Designing a minibinder against bacterioferritin

The target is bacterioferritin, a bacterial iron-storage protein: MKGNREVINQLNQVLYHHLTAINQYFLHSRMFNDWGIEQLGSAEYKESIRQMKHADKVIERILFLEGLPNLQHLGKLYIGQHTEEVLNCDIRKVKENIEAIKQAVELAEAQQDYVTRDLVQEILEKEEEYWDWLDTQLDLVENVGIENYIQSQI

The starting design is a 91-residue minibinder: GWKERIEREVRRLERERRRIKREFLEKLARTEKLSEEEKRRHLEMFSFLSKVFNILVSRVRNVPLSEEESEDIVRGLRRHLRNMRNVKESV

This is the structural model for those sequences.
């Protein structure tokens, strides 16, 4: 099925951000494990996998619409040097993902591409859940202090 | 010409991918530090990266591309190969 060019271009922006997030969360997972903070390491890796599964669905949609997935370009990784900075870097990344996905929802609806719209809406909901989880972690850091927070995540 | 150079590099990268895959599967089979669920996640991530690599290989071989576009794809292949190596090293 030949898809709308603007929708395909925005799906490629969503893909770009997801491919970037896969690598950022994977690297943060390895860093937390190296630091001995295994609960956060596990959480980062699980989210990297979810980003991969979403990227795979977006790739399949672009191909169905007879577009060319942009698989060769990745964005800047936001890498933290300690626990609180990592959480802030991840919030920054998920906010960028959310913005790109919101634009995809708007374009798909405007072009009456309801299958794409439903796909990216589902992804948007999962990104907002992750944002909320990260926001909650930063609230915990504020409420109990970074040392107590880290102890809870070992 | 440049098409032959691109094809030689693609073949080199394909050989390296096969080596990395073999080493990854060997490490995954021997590891005692990963649960079965964690092994499945590593397999899923590696499989995804392999799929992306194979799509790009097919594109550079089967789609008429400029030299610049072909070089761009080769750079992408190297990045995904590095990511596959990183997944292997995480085992």
């Amino acid at each position: 099925m030949k898809g709308n060019r603007e929708v395909i271009n925005q799906l490629n922006q969503v893909l770009y951000h997801h491919l970037t997030a896969i690598n950022q969360y994977f690297l943060h997972s390895r860093m937390f494990n190296d630091w001995g903070i295994e609960q956060l390491g596990s959480a980062e890796y699980k989210e990297s996998i979810r980003q991969m599964k979403h990227a795979d669905k977006v790739i399949e949609r672009i191909l169905f619409l007879e577009g060319l997935p942009n698989l060769q370009h990745l964005g800047k990784l936001y890498i933290g040097q300690h626990t609180e900075e990592v959480l802030n870097c991840d919030i920054r990344k998920v906010k960028e993902n959310i913005e790109a996905i919101k634009q995809a929802v708007e374009l798909a609806e405007a072009q009456q591409d309801y299958v794409t719209r439903d796909l990216v809406q589902e992804i948007l909901e999962k990104e907002e859940e992750y944002w909320d989880w990260l926001d909650t972690q930063l609230d915990l850091v504020e409420n109990v202090g970074i040392e107590n927070y880290i102890q809870s995540q070992i | 010409g440049w098409k032959e150079r691109i094809e030689r590099e693609v073949r080199r990268l394909e050989r390296e991918r096969r080596r990395i895959k073999r080493e990854f599967l060997e490490k995954l089979a021997r590891t005692e530090k990963l649960s079965e669920e964690e092994k499945r996640r590593h397999l899923e991530m590696f499989s995804f990266l392999s799929k992306v690599f194979n799509i790009l290989v097919s594109r550079v071989r089967n789609v008429p591309l400029s030299e610049e576009e072909s070089e761009d794809i080769v750079r992408g292949l190297r990045r995904h190969l590095r990511n596959m190596r990183n997944v292997k090293e995480s085992v």

The target site combines a nonpolar helical patch (Leu19, Ile22, Ile49, Met52, Ile59), charged residues (Lys46, Lys53, Asp56, Glu60) and loop residues between Leu68 and Leu74. The binder meets it with helices 2 and 3. Every structure and every verdict on binding here comes from prediction, not measurement. Each mutant is compared with the parent sequence, meaning the best design so far.

1. E44L+N86S changes binder Glu44, which forms a salt bridge with target Lys53, and binder Asn86, which grazes target Phe26 and Arg30. Modelled in complex with the target, the mutant seems a weaker binder. Ser86 rests against Phe26 and hydrogen-bonds to Arg30, but Leu44 cannot pair with Lys53, a loss that may outweigh those gains.

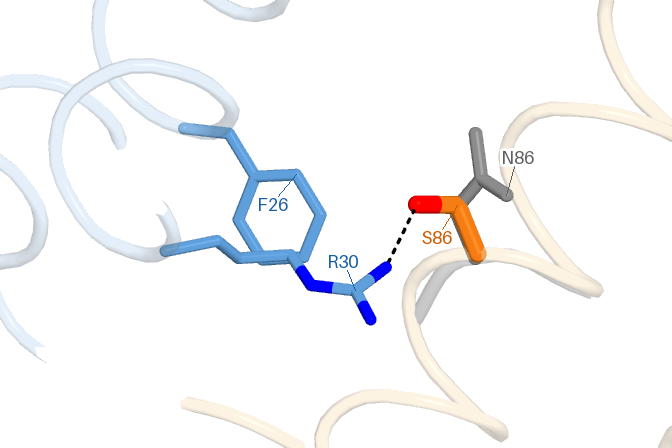
N86S beside target Phe26 and Arg30, with the old side chain gray, the new one orange and target residues blue. Here and below, any dashes link polar atoms that lie close in one sampled model; the description keeps to bonds found in a majority of the models.

2. I55V+R59H alters helix 2, where Ile55 lies against target Leu71 and Arg59 hydrogen-bonds to the backbone of target Pro69. Predicted engagement of the target wanes. Val55 still reaches Leu71, while His59 meets target Leu68 and Pro69 without the hydrogen bond. Either mutation could be responsible.

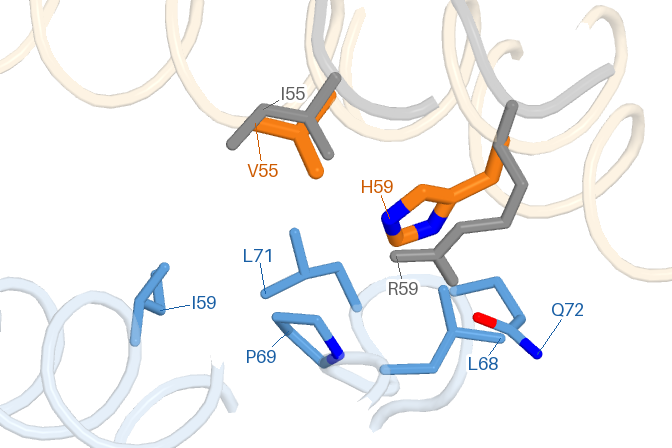
I55V+R59H with target Ile59, Leu68, Pro69, Leu71 and Gln72.

3. S90A replaces a helix 3 serine in faint contact with target Phe26 and Arg30. The mutant is expected to bind about as strongly, and the parent sequence stays. Ala90 sits against both residues, and the hydroxyl seems to matter little.

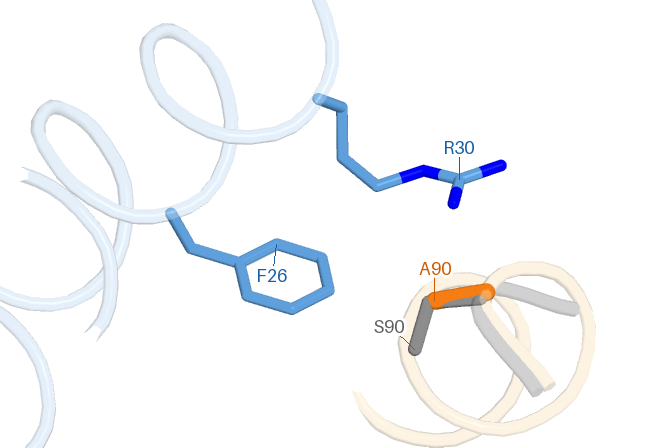
S90A with target Phe26 and Arg30.

4. R59L changes only the binder arginine that bonds to the backbone of target Pro69. Placed in the parent sequence, it shifts predicted binding unfavorably. Leu59 merely brushes target Leu68 and Pro69. Binder Val63 gains contact with Leu68, while binder Met45 loses target Met52, so the cause may lie in how the whole helix settles.

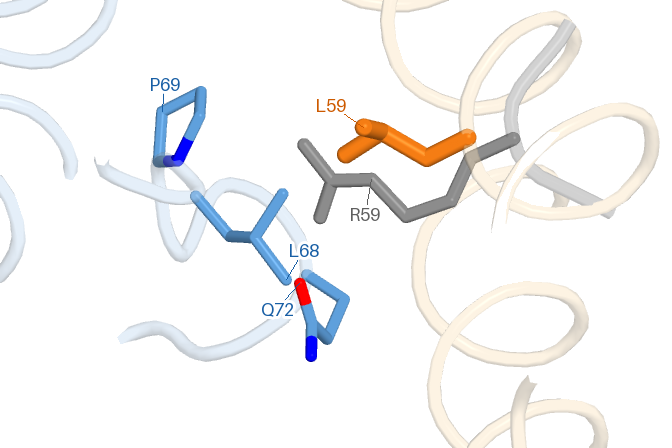
R59L with target Leu68, Pro69 and Gln72.

5. E44L+R79K replaces binder Glu44, the partner of target Lys53, and binder Arg79, which hydrogen-bonds to the backbone of target Gln72. The modelled mutant appears to be a weaker binder. Leu44 hardly reaches target Met52, and Lys79 lies against target Leu74. Two setbacks sharing E44L suggest that the salt bridge matters, though neither isolates it.

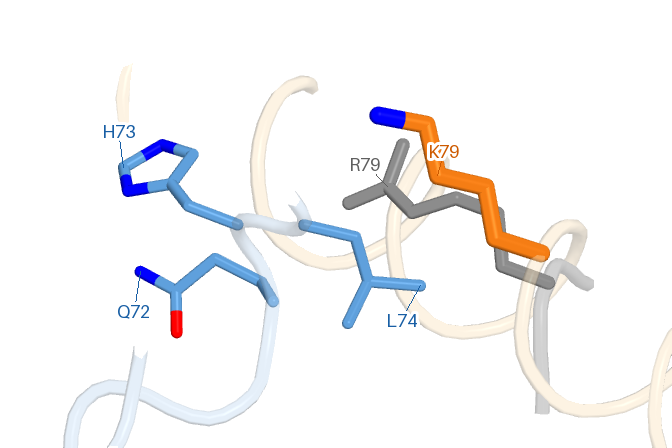
R79K with target Gln72, His73 and Leu74.

6. L56V shortens a helix 2 leucine that rests on target Leu71 and Gln72. Computed engagement falls sharply. Val56 keeps only Leu71, and the salt bridge from binder Glu44 to target Lys53 disappears. Leucine's reach probably helps seat the helix against both the loop and the helical surface.

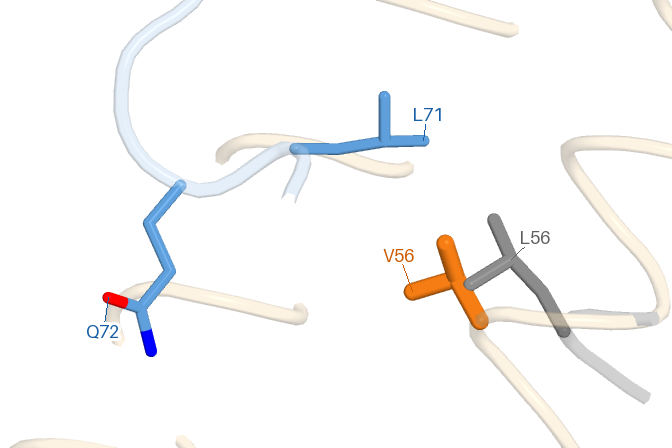
L56V with target Leu71 and Gln72.

7. R59I+R79A removes the two binder arginines that hydrogen-bond to the target backbone at Pro69 and Gln72. The mutant is predicted to bind more strongly and becomes the parent sequence. The new side chains make little contact, but binder Val63, Ile73 and His80 now pack against target Leu68, Gln72 and Leu74, respectively. Shedding bulk may let the binder fit the loop more closely, although neither mutation can be credited alone.

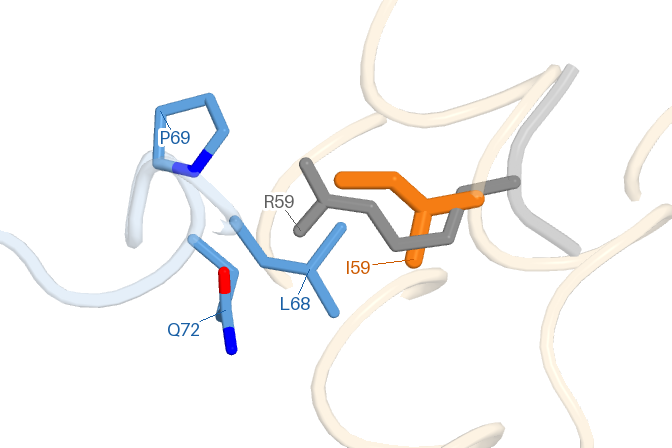
R59I with target Leu68, Pro69 and Gln72.

8. E89R reverses the charge of a helix 3 glutamate that skims target Arg30. In the new parent sequence, it moves predicted binding unfavorably. Arg89 finds no lasting partner, and binder Met45 loses target Met52. Repulsion from Arg30 is a plausible cause.

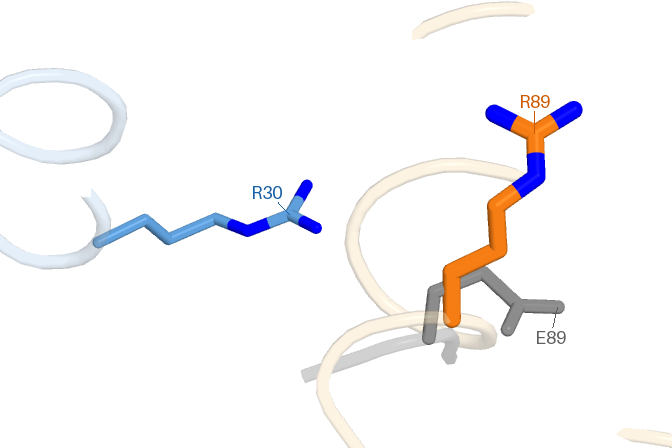
E89R with target Arg30.

9. L56A+V63I changes binder Leu56, which contacts target Leu71 and Gln72, and the binder's loop residue Val63, which contacts target Leu68. In the modelled complex, the mutant seems a far weaker binder. Ile63 retains Leu68, but Ala56 scarcely reaches Leu71, and binder Glu44 again loses its salt bridge. The resemblance to L56V points to the shortened residue 56.

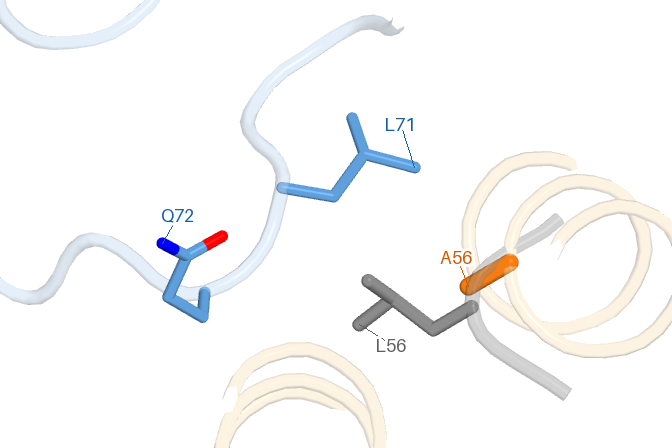
L56A with target Leu71 and Gln72.

10. K51Y replaces the helix 2 lysine that forms salt bridges with target Asp56 and Glu60. Predicted engagement drops steeply. Tyr51 only grazes target Asp56 and Ile59, and binder Glu44 parts from target Lys53. A neutral ring apparently cannot stand in for a positive charge beside two carboxylates.

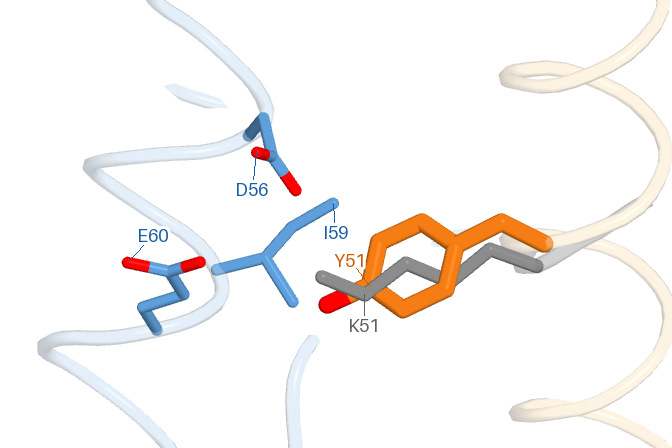
K51Y with target Asp56, Ile59 and Glu60.

11. H80W enlarges a helix 3 histidine that hydrogen-bonds to the backbone of target Leu71 and touches target Leu74. The mutant is expected to bind about as strongly and is not carried forward. Trp80 keeps the bond and trades Leu74 for target Leu19. Both rings carry an NH donor, which may explain the tolerance.

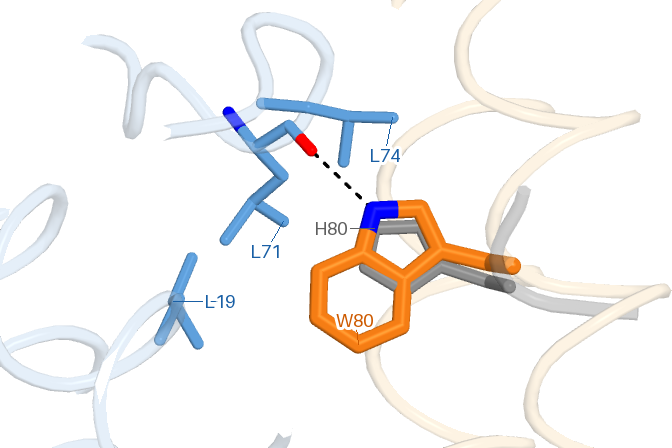
H80W with target Leu19, Leu71 and Leu74.

12. G76L adds a side chain where a helix 3 glycine lightly touches target Gln72. Placed in the parent sequence, it shifts predicted binding very unfavorably. The mutant cannot be positioned reliably on the target, so its contacts are unknown. There may be no room for leucine against the loop.

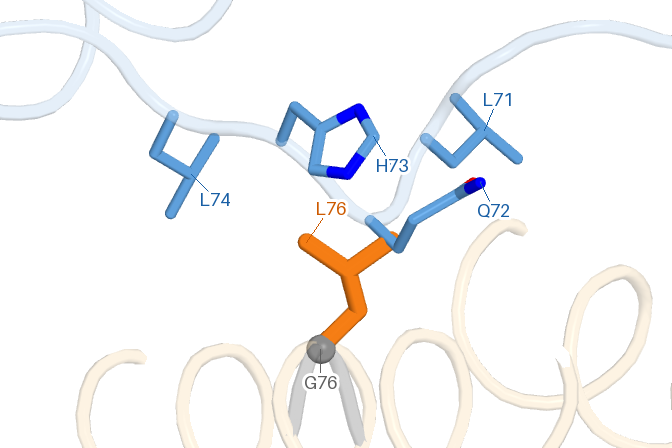
G76L, laid onto the earlier design's pose, with target Leu71, Gln72, His73 and Leu74.

13. F48R+A79Q changes Phe48 in helix 2, which nestles among target Leu19, Ile22, Met52, Ala55, Asp56 and Ile59, and binder Ala79, which brushes target Leu74. Modelled with the target, the mutant seems a much weaker binder. No dependable arrangement emerges. Burying a charge in a mostly nonpolar patch is the likely problem, though A79Q may contribute.

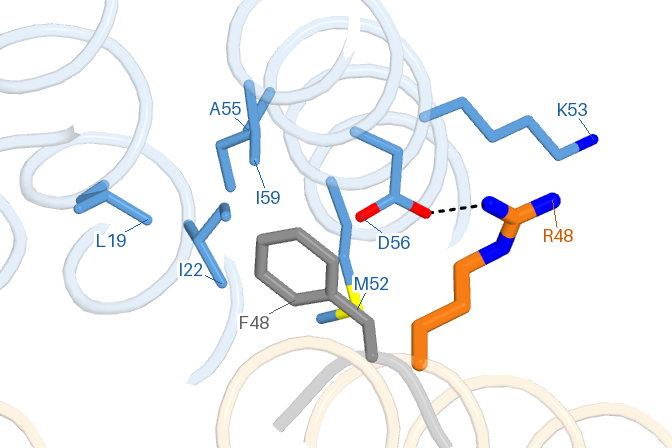
F48R with target Leu19, Ile22, Met52, Lys53, Ala55, Asp56 and Ile59.

14. F48D puts a short acidic side chain in place of the ring that fills that same patch. Computed engagement wanes greatly, and again the bound geometry is uncertain. This single mutation shows that the position matters, probably because aspartate both gives up nonpolar packing and is costly to remove from water.

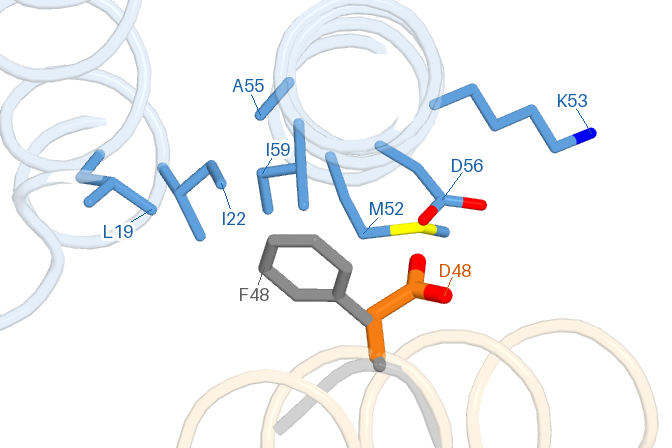
F48D, laid onto the earlier design's pose, with target Leu19, Ile22, Met52, Lys53, Ala55, Asp56 and Ile59.

15. R41E reverses the charge of a helix 2 arginine lying against target Tyr45, Ile49 and the likewise positive Lys46. The mutant is predicted to bind more strongly and becomes the parent sequence. Glu41 keeps Tyr45 and Ile49 and forms a salt bridge with Lys46, as binder Glu37 now does too. The gain likely comes from turning repulsion into attraction while preserving packing.

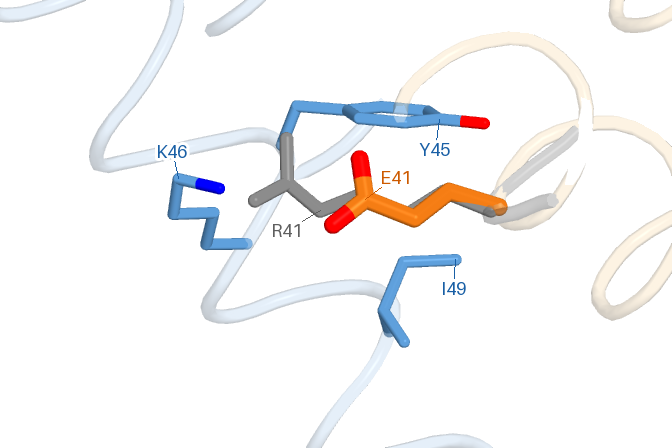
R41E with target Tyr45, Lys46 and Ile49.

16. E37K+F48Y changes binder Glu37, now paired with target Lys46, and adds a hydroxyl to binder Phe48 in the nonpolar patch. In the parent sequence, the pair shifts predicted binding unfavorably. Lys37 just reaches target Ser42. Tyr48 hydrogen-bonds to target Asp56 but packs only against target Ile22 and Met52, and the salt bridges to target Lys46 and Lys53 vanish. Poorer charge pairing and reduced packing may both contribute.

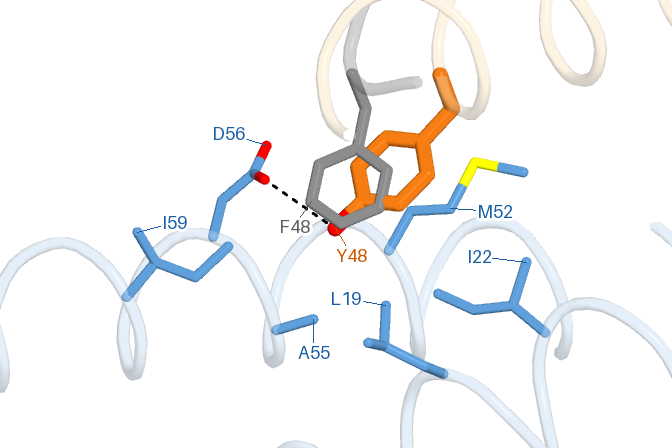
F48Y with target Leu19, Ile22, Met52, Ala55, Asp56 and Ile59.

The best design overall carries R41E+R59I+R79A, has a confidently modelled interface and is predicted to bind far better than the start: GWKERIEREVRRLERERRRIKREFLEKLARTEKLSEEEKREHLEMFSFLSKVFNILVSIVRNVPLSEEESEDIVRGLRAHLRNMRNVKESV

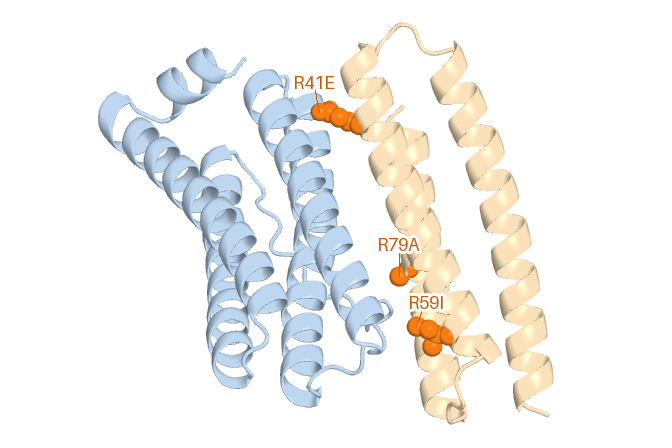
The final complex, with the target pale blue, the binder pale orange and the side chains changed by R41E+R59I+R79A as orange spheres.

The predictions favor a binder whose helix 2 carries the interface, with phenylalanine at 48 and methionine at 45 on the nonpolar patch and a full-length leucine at 56 reaching target Leu71 and Gln72. Around this core they favor complementary charges: binder Glu37 and Glu41 for target Lys46, binder Glu44 for target Lys53, and binder Lys51 for target Asp56 and Glu60.

Along the target loop, they favor isoleucine at binder position 59 together with alanine at 79, glycine at 76, and a hydrogen-bonding ring at 80. The changes to avoid are a charge at 48, a shorter side chain at 56, bulk at 76, a neutral ring at 51, and positive charges facing target Lys46 or Arg30.